The target is a J domain-containing protein from Erythrobacteraceae, possibly a single domain of it.

Target sequence: MGRWPWEPAMSTREQALFRARRLLGVEARASRAEIIAAHRRLVAMVHPDKGGTNSQVHEANSARDLLLAELPAGVE

Starting nanobody, numbered sequentially along the chain: QVQLVESGGGLVQPGGSLRLSCVDSRSILSTRISNWYRQAPGKERELVAALTPADVEIYADSVKGRFTISRDNAKNTVYLQMRDLKPEDTAVYYCNLMSLTTGRETPWGQGTQVTVSS

Modelled complex:
């Protein structure tokens, strides 16, 4: 529950999902294929060979894993 | 289809500063990669800076420490602040947006000319 009456109340997991979707530029209803494609393109952009960092790649990987884990069971 | 419109270029002396602007009438900045490219005569267009939806900044080595990419979502505008300009920065500068899920980029606009000359 939020501390301020004008703040939206979101759980820690909902906040993590929101951040992961923002990082990959995907909507909440994104498919498995869309999440994987967005992750691949983001990693290609933030890879150290392109001027990014390993920390940015790790953040992209974590976002992908979280979003894939949120998909309903039985959905590839 | 709506194109992004670049502005803010001009003629400056070495060491000078310019701020380029790129206006997105579609209001999709917050869900796309925002890119600045440049193309000098006789050269291929090259990425100069990019800004992810989560505000991760990516720069070409040749401009690190001198250029800063930013955006103002309320104004639907992406900026490129250029400082300590050098003659090799002379180029037409272009912006576009890229979808991470499809890789599709917005069409190229006319660009804005930056000329650095003593």
């Amino acid at each position: 529950m939020g501390r301020w009456p004008w703040e939206p109340a979101m759980s820690t997991r909902e906040q993590a999902l929101f951040r992961a979707r923002r990082l990959l530029g995907v909507e909440a209803r994104a498919s498995r294929a869309e999440i994987i494609a967005a992750h691949r393109r983001l990693v290609a952009m933030v890879h150290p060979d392109k001027g990014g960092t390993n920390s940015q790649v790790h953040e992209a990987n974590s976002a992908r894993d979280l979003l894939l884990a949120e998909l309903p069971a039985g959905v590839e | 289809q709506v194109q992004l419109v670049e502005s803010g270029g001009g003629l400056v002396q070495p060491g000078g500063s310019l701020r380029l602007s790129c206006v997105d009438s579609r209001s999709i900045l917050s869900t796309r990669i925002s890119n600045w490219y440049r193309q000098a005569p006789g050269k291929e267009r090259e990425l100069v800076a990019a800004l992810t939806p989560a505000d991760v900044e990516i720069y070409a080595d040749s401009v690190k420490g001198r250029f800063t990419i930013s955006r103002d979502n309320a104004k639907n505008t992406v900026y490129l602040q250029m400082r300590d300009l050098k003659p090799e920065d002379t180029a037409v500068y272009y912006c576009n947006l890229m979808s991470l899920t499809t890789g599709r980029e917005t069409p190229w606009g006319q660009g804005t000319q930056v000329t650095v000359s003593s």

Every structure described here, and every gain, loss or tie, comes from computation rather than measurement.

## Variant 1: D55S

Relative to the starting design, our first incumbent, D55S is predicted to weaken the association with the target. Binder Asp55, in CDR2, forms a salt bridge with target Arg22. The serine variant cannot be placed reliably, so its contacts are unknown, but a neutral hydroxyl cannot reproduce a charge pair. That loss is the likely cost, and Asp55 stays.

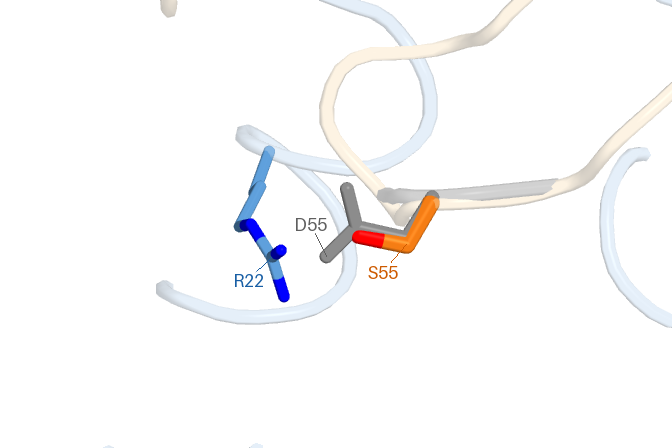
D55S laid onto the earlier pose near target Arg22, with the old side chain gray, the new one orange and target residues blue. Throughout, dashed lines are the polar contacts of just the one model drawn; the text counts only contacts that most of the models share.

## Variant 2: A54G

With A54G, the modelled interface is better than the incumbent's. Ala54 in CDR2 rests against target Arg22 and Leu23, whereas glycine only grazes them. Meanwhile, binder Thr52 gains a contact with target Leu42. Removing the methyl group may let the loop settle differently, so it pays to look beyond the edited residue. A54G is carried forward.

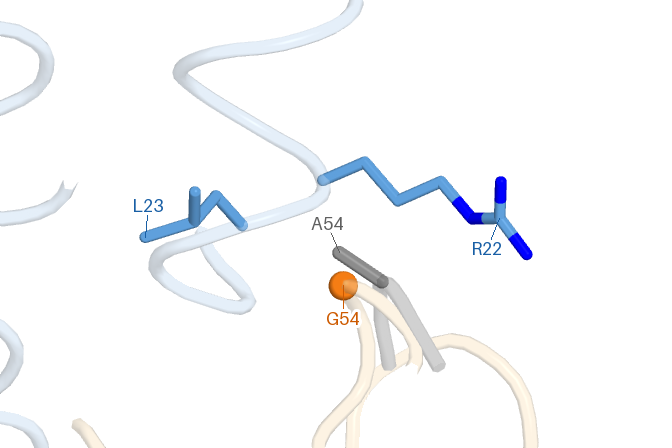
A54G beside target Arg22 and Leu23.

## Variant 3: L100I

As far as predicted binding goes, L100I is highly detrimental. Leu100 in CDR3 nestles among target Leu24, Ala38, Arg41 and Leu42, and its backbone hydrogen-bonds to Arg41. The variant yields no dependable pose. Isoleucine has the same atoms as leucine but branches closer to the backbone, which suggests that this site is sensitive to shape. The edit is dropped.

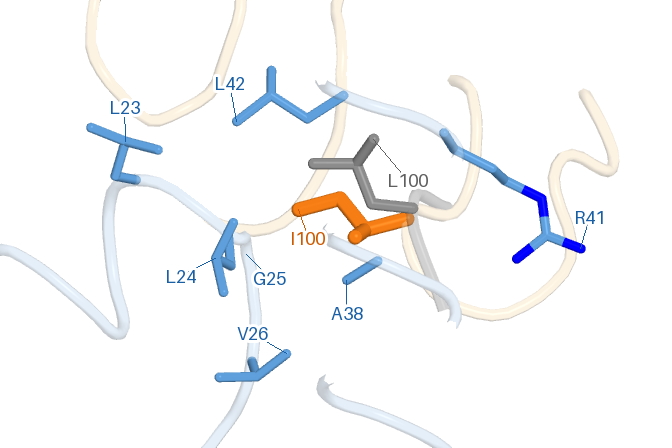
L100I superimposed on the earlier pose, with target Leu24, Ala38, Arg41 and Leu42.

## Variant 4: I58K

Here I58K sharply lowers predicted binding. Ile58 in CDR2 lies against target Met45, a pairing of two nonpolar side chains. With lysine, the model finds no convincing arrangement of the complex. A charge is costly to shield from water, and methionine offers no compensating partner, which could explain the result. Ile58 is retained.

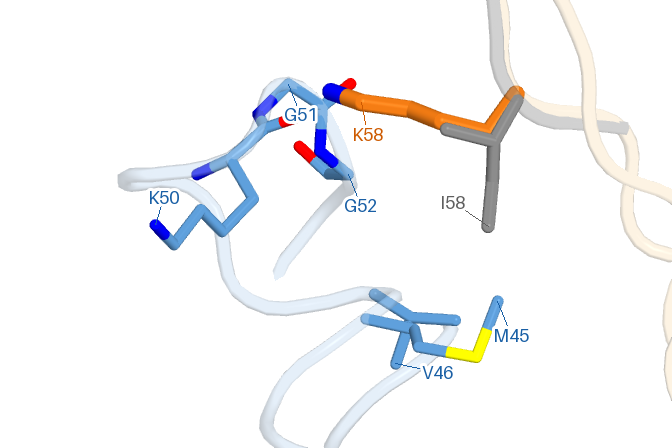
I58K laid onto the earlier pose near target Met45 and Val46.

## Variant 5: V56L

If the binder takes on V56L, its engagement with the target is expected to be enhanced. In the incumbent, Val56 of CDR2 touches target Val46 and Gln56. Leucine keeps Gln56 and exchanges Val46 for Leu23, while binder Ile58 picks up Val46.

Two hydrogen bonds also appear: one joins the backbones of binder Gly54 and target Arg22, and the other links the backbone of binder Glu57 to target Gln56. The longer nonpolar side chain seems to seat the whole loop better. The incumbent becomes A54G/V56L.

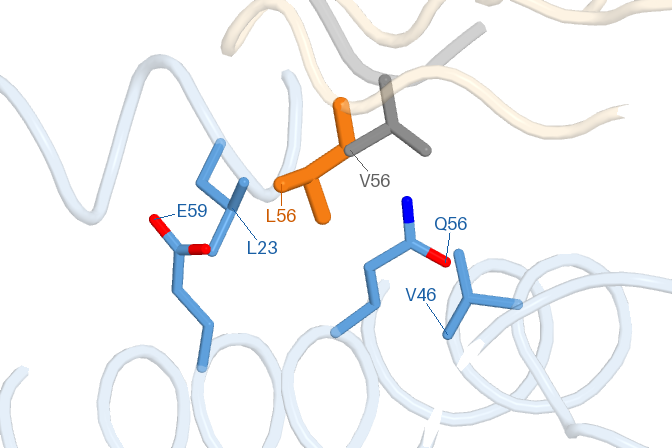
V56L among target Leu23, Val46 and Gln56.

## Variant 6: T101H

Compared with the incumbent, T101H greatly weakens the modelled association. Thr101 in CDR3 contacts target Glu34 and hydrogen-bonds through its backbone to Arg41. Histidine keeps both interactions and also reaches Ala38.

Farther away, binder Pro53 stops packing against target Arg22, and binder Lys64 loses a hydrogen bond to the backbone of target Gly51. The ring may be accommodated only by shifting the binder, so an added local contact need not be a gain. Thr101 stays.

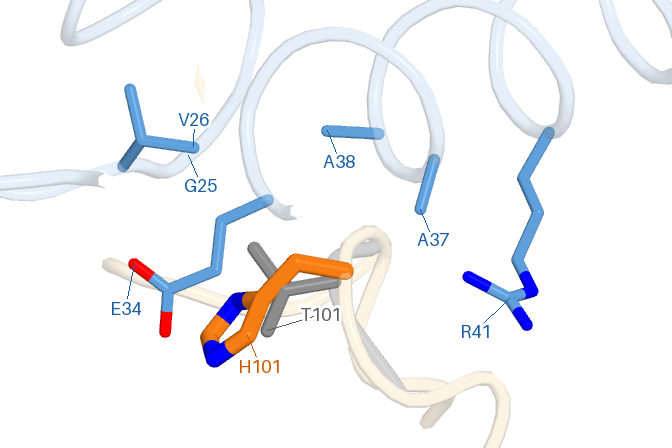
T101H with target Glu34, Ala38 and Arg41.

## Variant 7: L100V

The interface predicted for L100V is worse than the incumbent's. Valine preserves the backbone hydrogen bond to target Arg41 and adds one to the backbone of Ala38. Of leucine's four packing partners, however, it keeps only Ala38. In CDR2, Pro53 also loses its packing with target Arg22, and Leu56 with target Leu23. Valine appears too short to fill the site, and it is rejected.

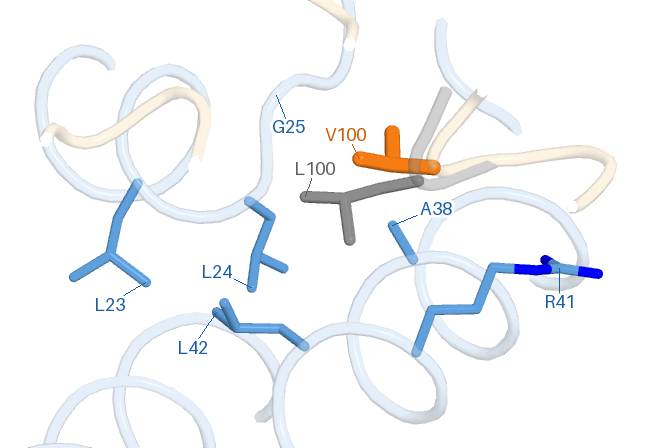
L100V with target Leu24, Ala38, Arg41 and Leu42.

## Variant 8: L100I

Tried again, now with Leu56 present, L100I remains highly detrimental to predicted binding. This time there is a pose to inspect. Isoleucine holds the backbone bond to target Arg41 and touches Gly25 and Ala38, but gives up packing with Leu24, Arg41 and Leu42. Binder Pro53 loses its packing with target Arg22 too.

Isoleucine and valine both branch at the beta carbon, and both miss the two target leucines. Branching one carbon farther out probably gives Leu100 its fit, and it is kept.

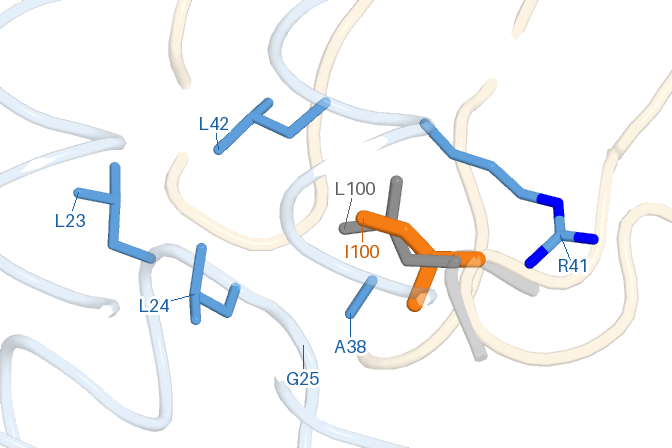
L100I with target Leu24, Gly25, Ala38, Arg41 and Leu42.

## Variant 9: G54A

Here the reversion G54A keeps predicted binding about steady. Alanine regains contact with target Arg22 and Leu23 but lacks glycine's backbone bond to Arg22. Packing is also lost between binder Thr52 and target Leu42, and between binder Pro53 and target Arg22.

These changes may roughly cancel. Glycine's earlier advantage is not evident alongside Leu56, a reminder that an edit's value can depend on its neighbors. The incumbent keeps Gly54.

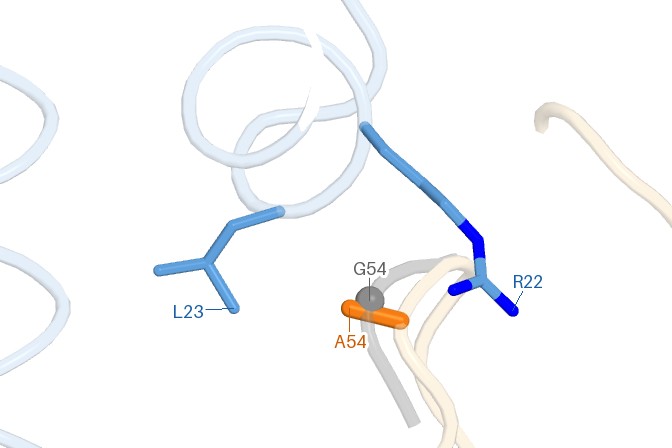
G54A beside target Arg22 and Leu23.

## Variant 10: G103I

If the binder adopts G103I, its engagement is expected to be severely impaired. Gly103 in CDR3 only brushes target Arg41, but it directly follows residues 100 to 102, whose backbones all hydrogen-bond to that arginine. The variant has no trustworthy pose. Isoleucine may crowd the site or restrict a backbone shape that glycine permits, and it is discarded.

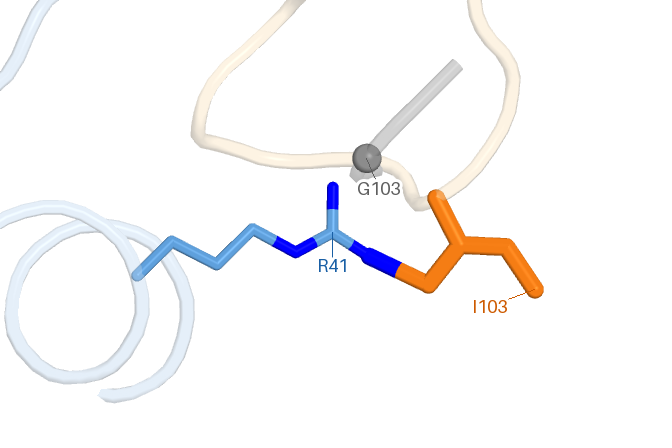
G103I superimposed on the earlier pose near target Arg41.

## Variant 11: L56R

Relative to the incumbent, L56R is predicted to weaken the association greatly. Binder Leu56 lies against target Leu23 and Gln56, and the arginine variant cannot be docked with confidence. Since leucine improved on valine, some extra length is welcome here. A much longer, charged side chain probably suits the nonpolar surface of Leu23 poorly. Leu56 remains.

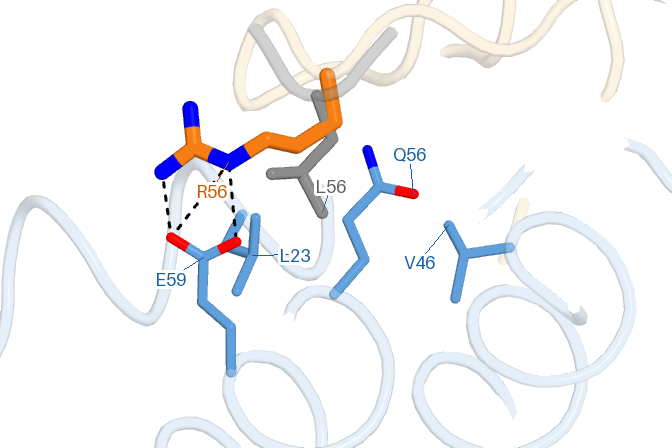
L56R laid onto the earlier pose near target Leu23, Val46 and Gln56.

## Variant 12: L100Y

For L100Y, the computed interface is far worse than the incumbent's. No reliable pose emerges to compare with leucine's fit among target Leu24, Ala38, Arg41 and Leu42. Tyrosine's rigid ring and polar hydroxyl may be too much for this largely nonpolar pocket. Leu100 stays, having outperformed a smaller residue, an isomer and a larger residue.

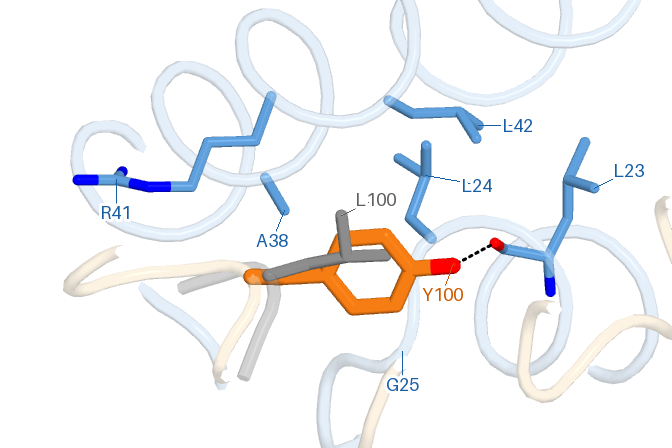
L100Y placed on the earlier pose, with target Leu24, Ala38, Arg41 and Leu42.

## Variant 13: T101F

In terms of predicted binding, T101F is strongly detrimental. Threonine sits against target Glu34 with its backbone bonded to Arg41, while the phenylalanine variant's placement is too uncertain to interpret. Both a polar ring and a nonpolar ring have now fared badly here, pointing to bulk as the likely problem. Thr101 is retained.

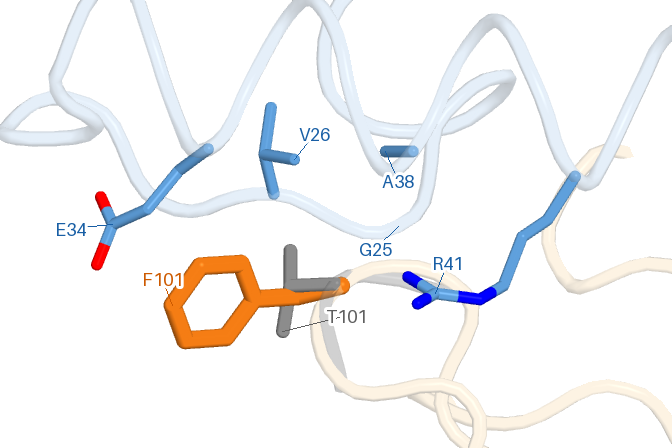
T101F laid onto the earlier pose near target Glu34, Ala38 and Arg41.

## Variant 14: P53R

Here P53R lowers modelled binding by a wide margin. Pro53 in CDR2 contacts target Arg22 and Gly25, and its backbone hydrogen-bonds to Arg22. The variant gives no credible pose. Arginine would remove proline's constraint on the loop and bring a positive charge near target Arg22, and either could be responsible. The edit is set aside.

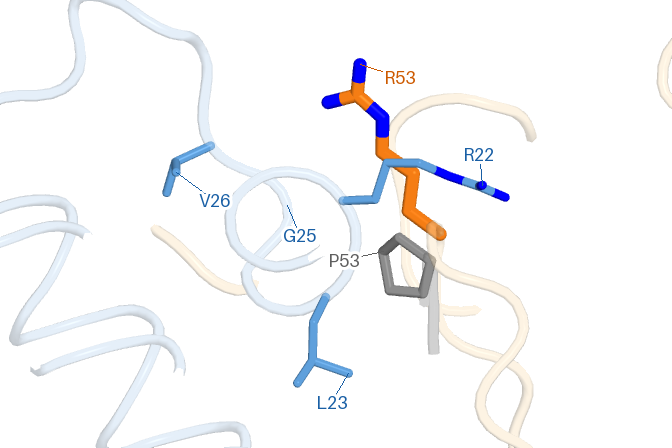
P53R superimposed on the earlier pose near target Arg22 and Gly25.

## Variant 15: I33V

With I33V, the binder's engagement with the target is expected to be enhanced. Ile33 in CDR1 leans on target Met45, and valine, one carbon smaller, keeps that nonpolar contact. The only other change noted is that binder Pro53 no longer packs against target Arg22, so the contacts do not explain the gain. That same loss accompanied several poorer variants, which warns against judging by a single contact. I33V joins the incumbent.

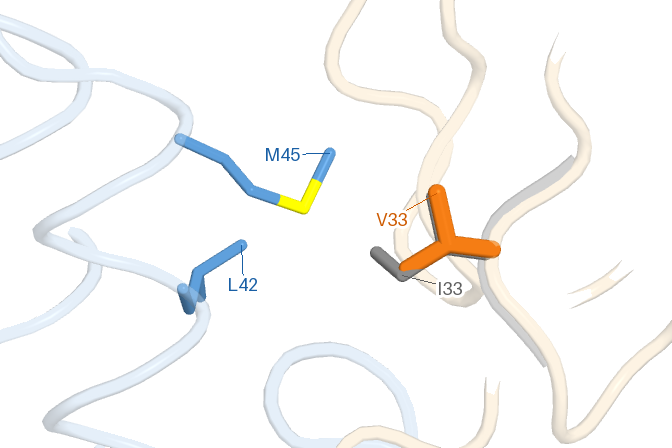
I33V with target Leu42 and Met45.

## Variant 16: G103P

Against the new incumbent, G103P greatly weakens the predicted association. Proline packs against target Arg41, which glycine hardly reaches, and binder Met98 gains a contact with target Met45. These additions do not account for the decline. As with isoleucine, the cause may be lost backbone freedom or unwanted bulk beside the segment that holds Arg41. Gly103 stays.

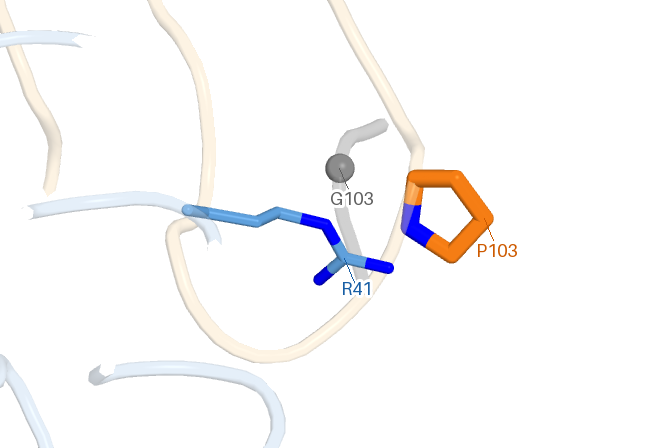
G103P beside target Arg41.

## What the predictions favor

The best design overall is I33V/A54G/V56L. It is predicted to bind far better than the starting nanobody, although its modelled interface carries only moderate confidence.

Final sequence: QVQLVESGGGLVQPGGSLRLSCVDSRSILSTRVSNWYRQAPGKERELVAALTPGDLEIYADSVKGRFTISRDNAKNTVYLQMRDLKPEDTAVYYCNLMSLTTGRETPWGQGTQVTVSS

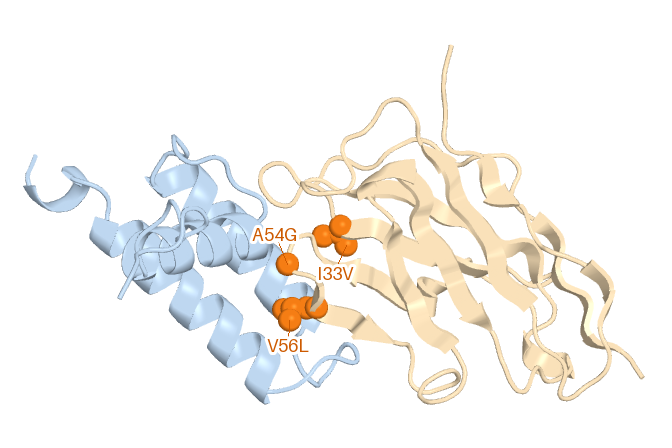
The final complex, with the target pale blue, the binder pale orange and the side chains at edited positions 33, 54 and 56 as orange spheres.

In CDR3, the predictions favor leucine at position 100, filling the pocket formed by target Leu24, Ala38, Arg41 and Leu42. They also favor compact Thr101 beside target Glu34 and flexible Gly103, with the backbones of residues 100 to 102 bonded to target Arg41.

Near target Arg22, the preferred binder residues are Pro53, a small residue at 54 and an acidic Asp55, although the aspartate's salt bridge is not evident in the final model. Glycine and alanine perform similarly at 54 once Leu56 is present. The remaining positions favor aliphatic side chains: Val33 on target Met45, Leu56 on target Leu23 and Gln56, and Ile58 on target Val46.

The predictions argue against positive charges at binder positions 53, 56 and 58, beta-branched residues or tyrosine at 100, aromatic rings at 101, and bulk or rigidity at 103. This target appears to reward small adjustments of fit more than added bulk.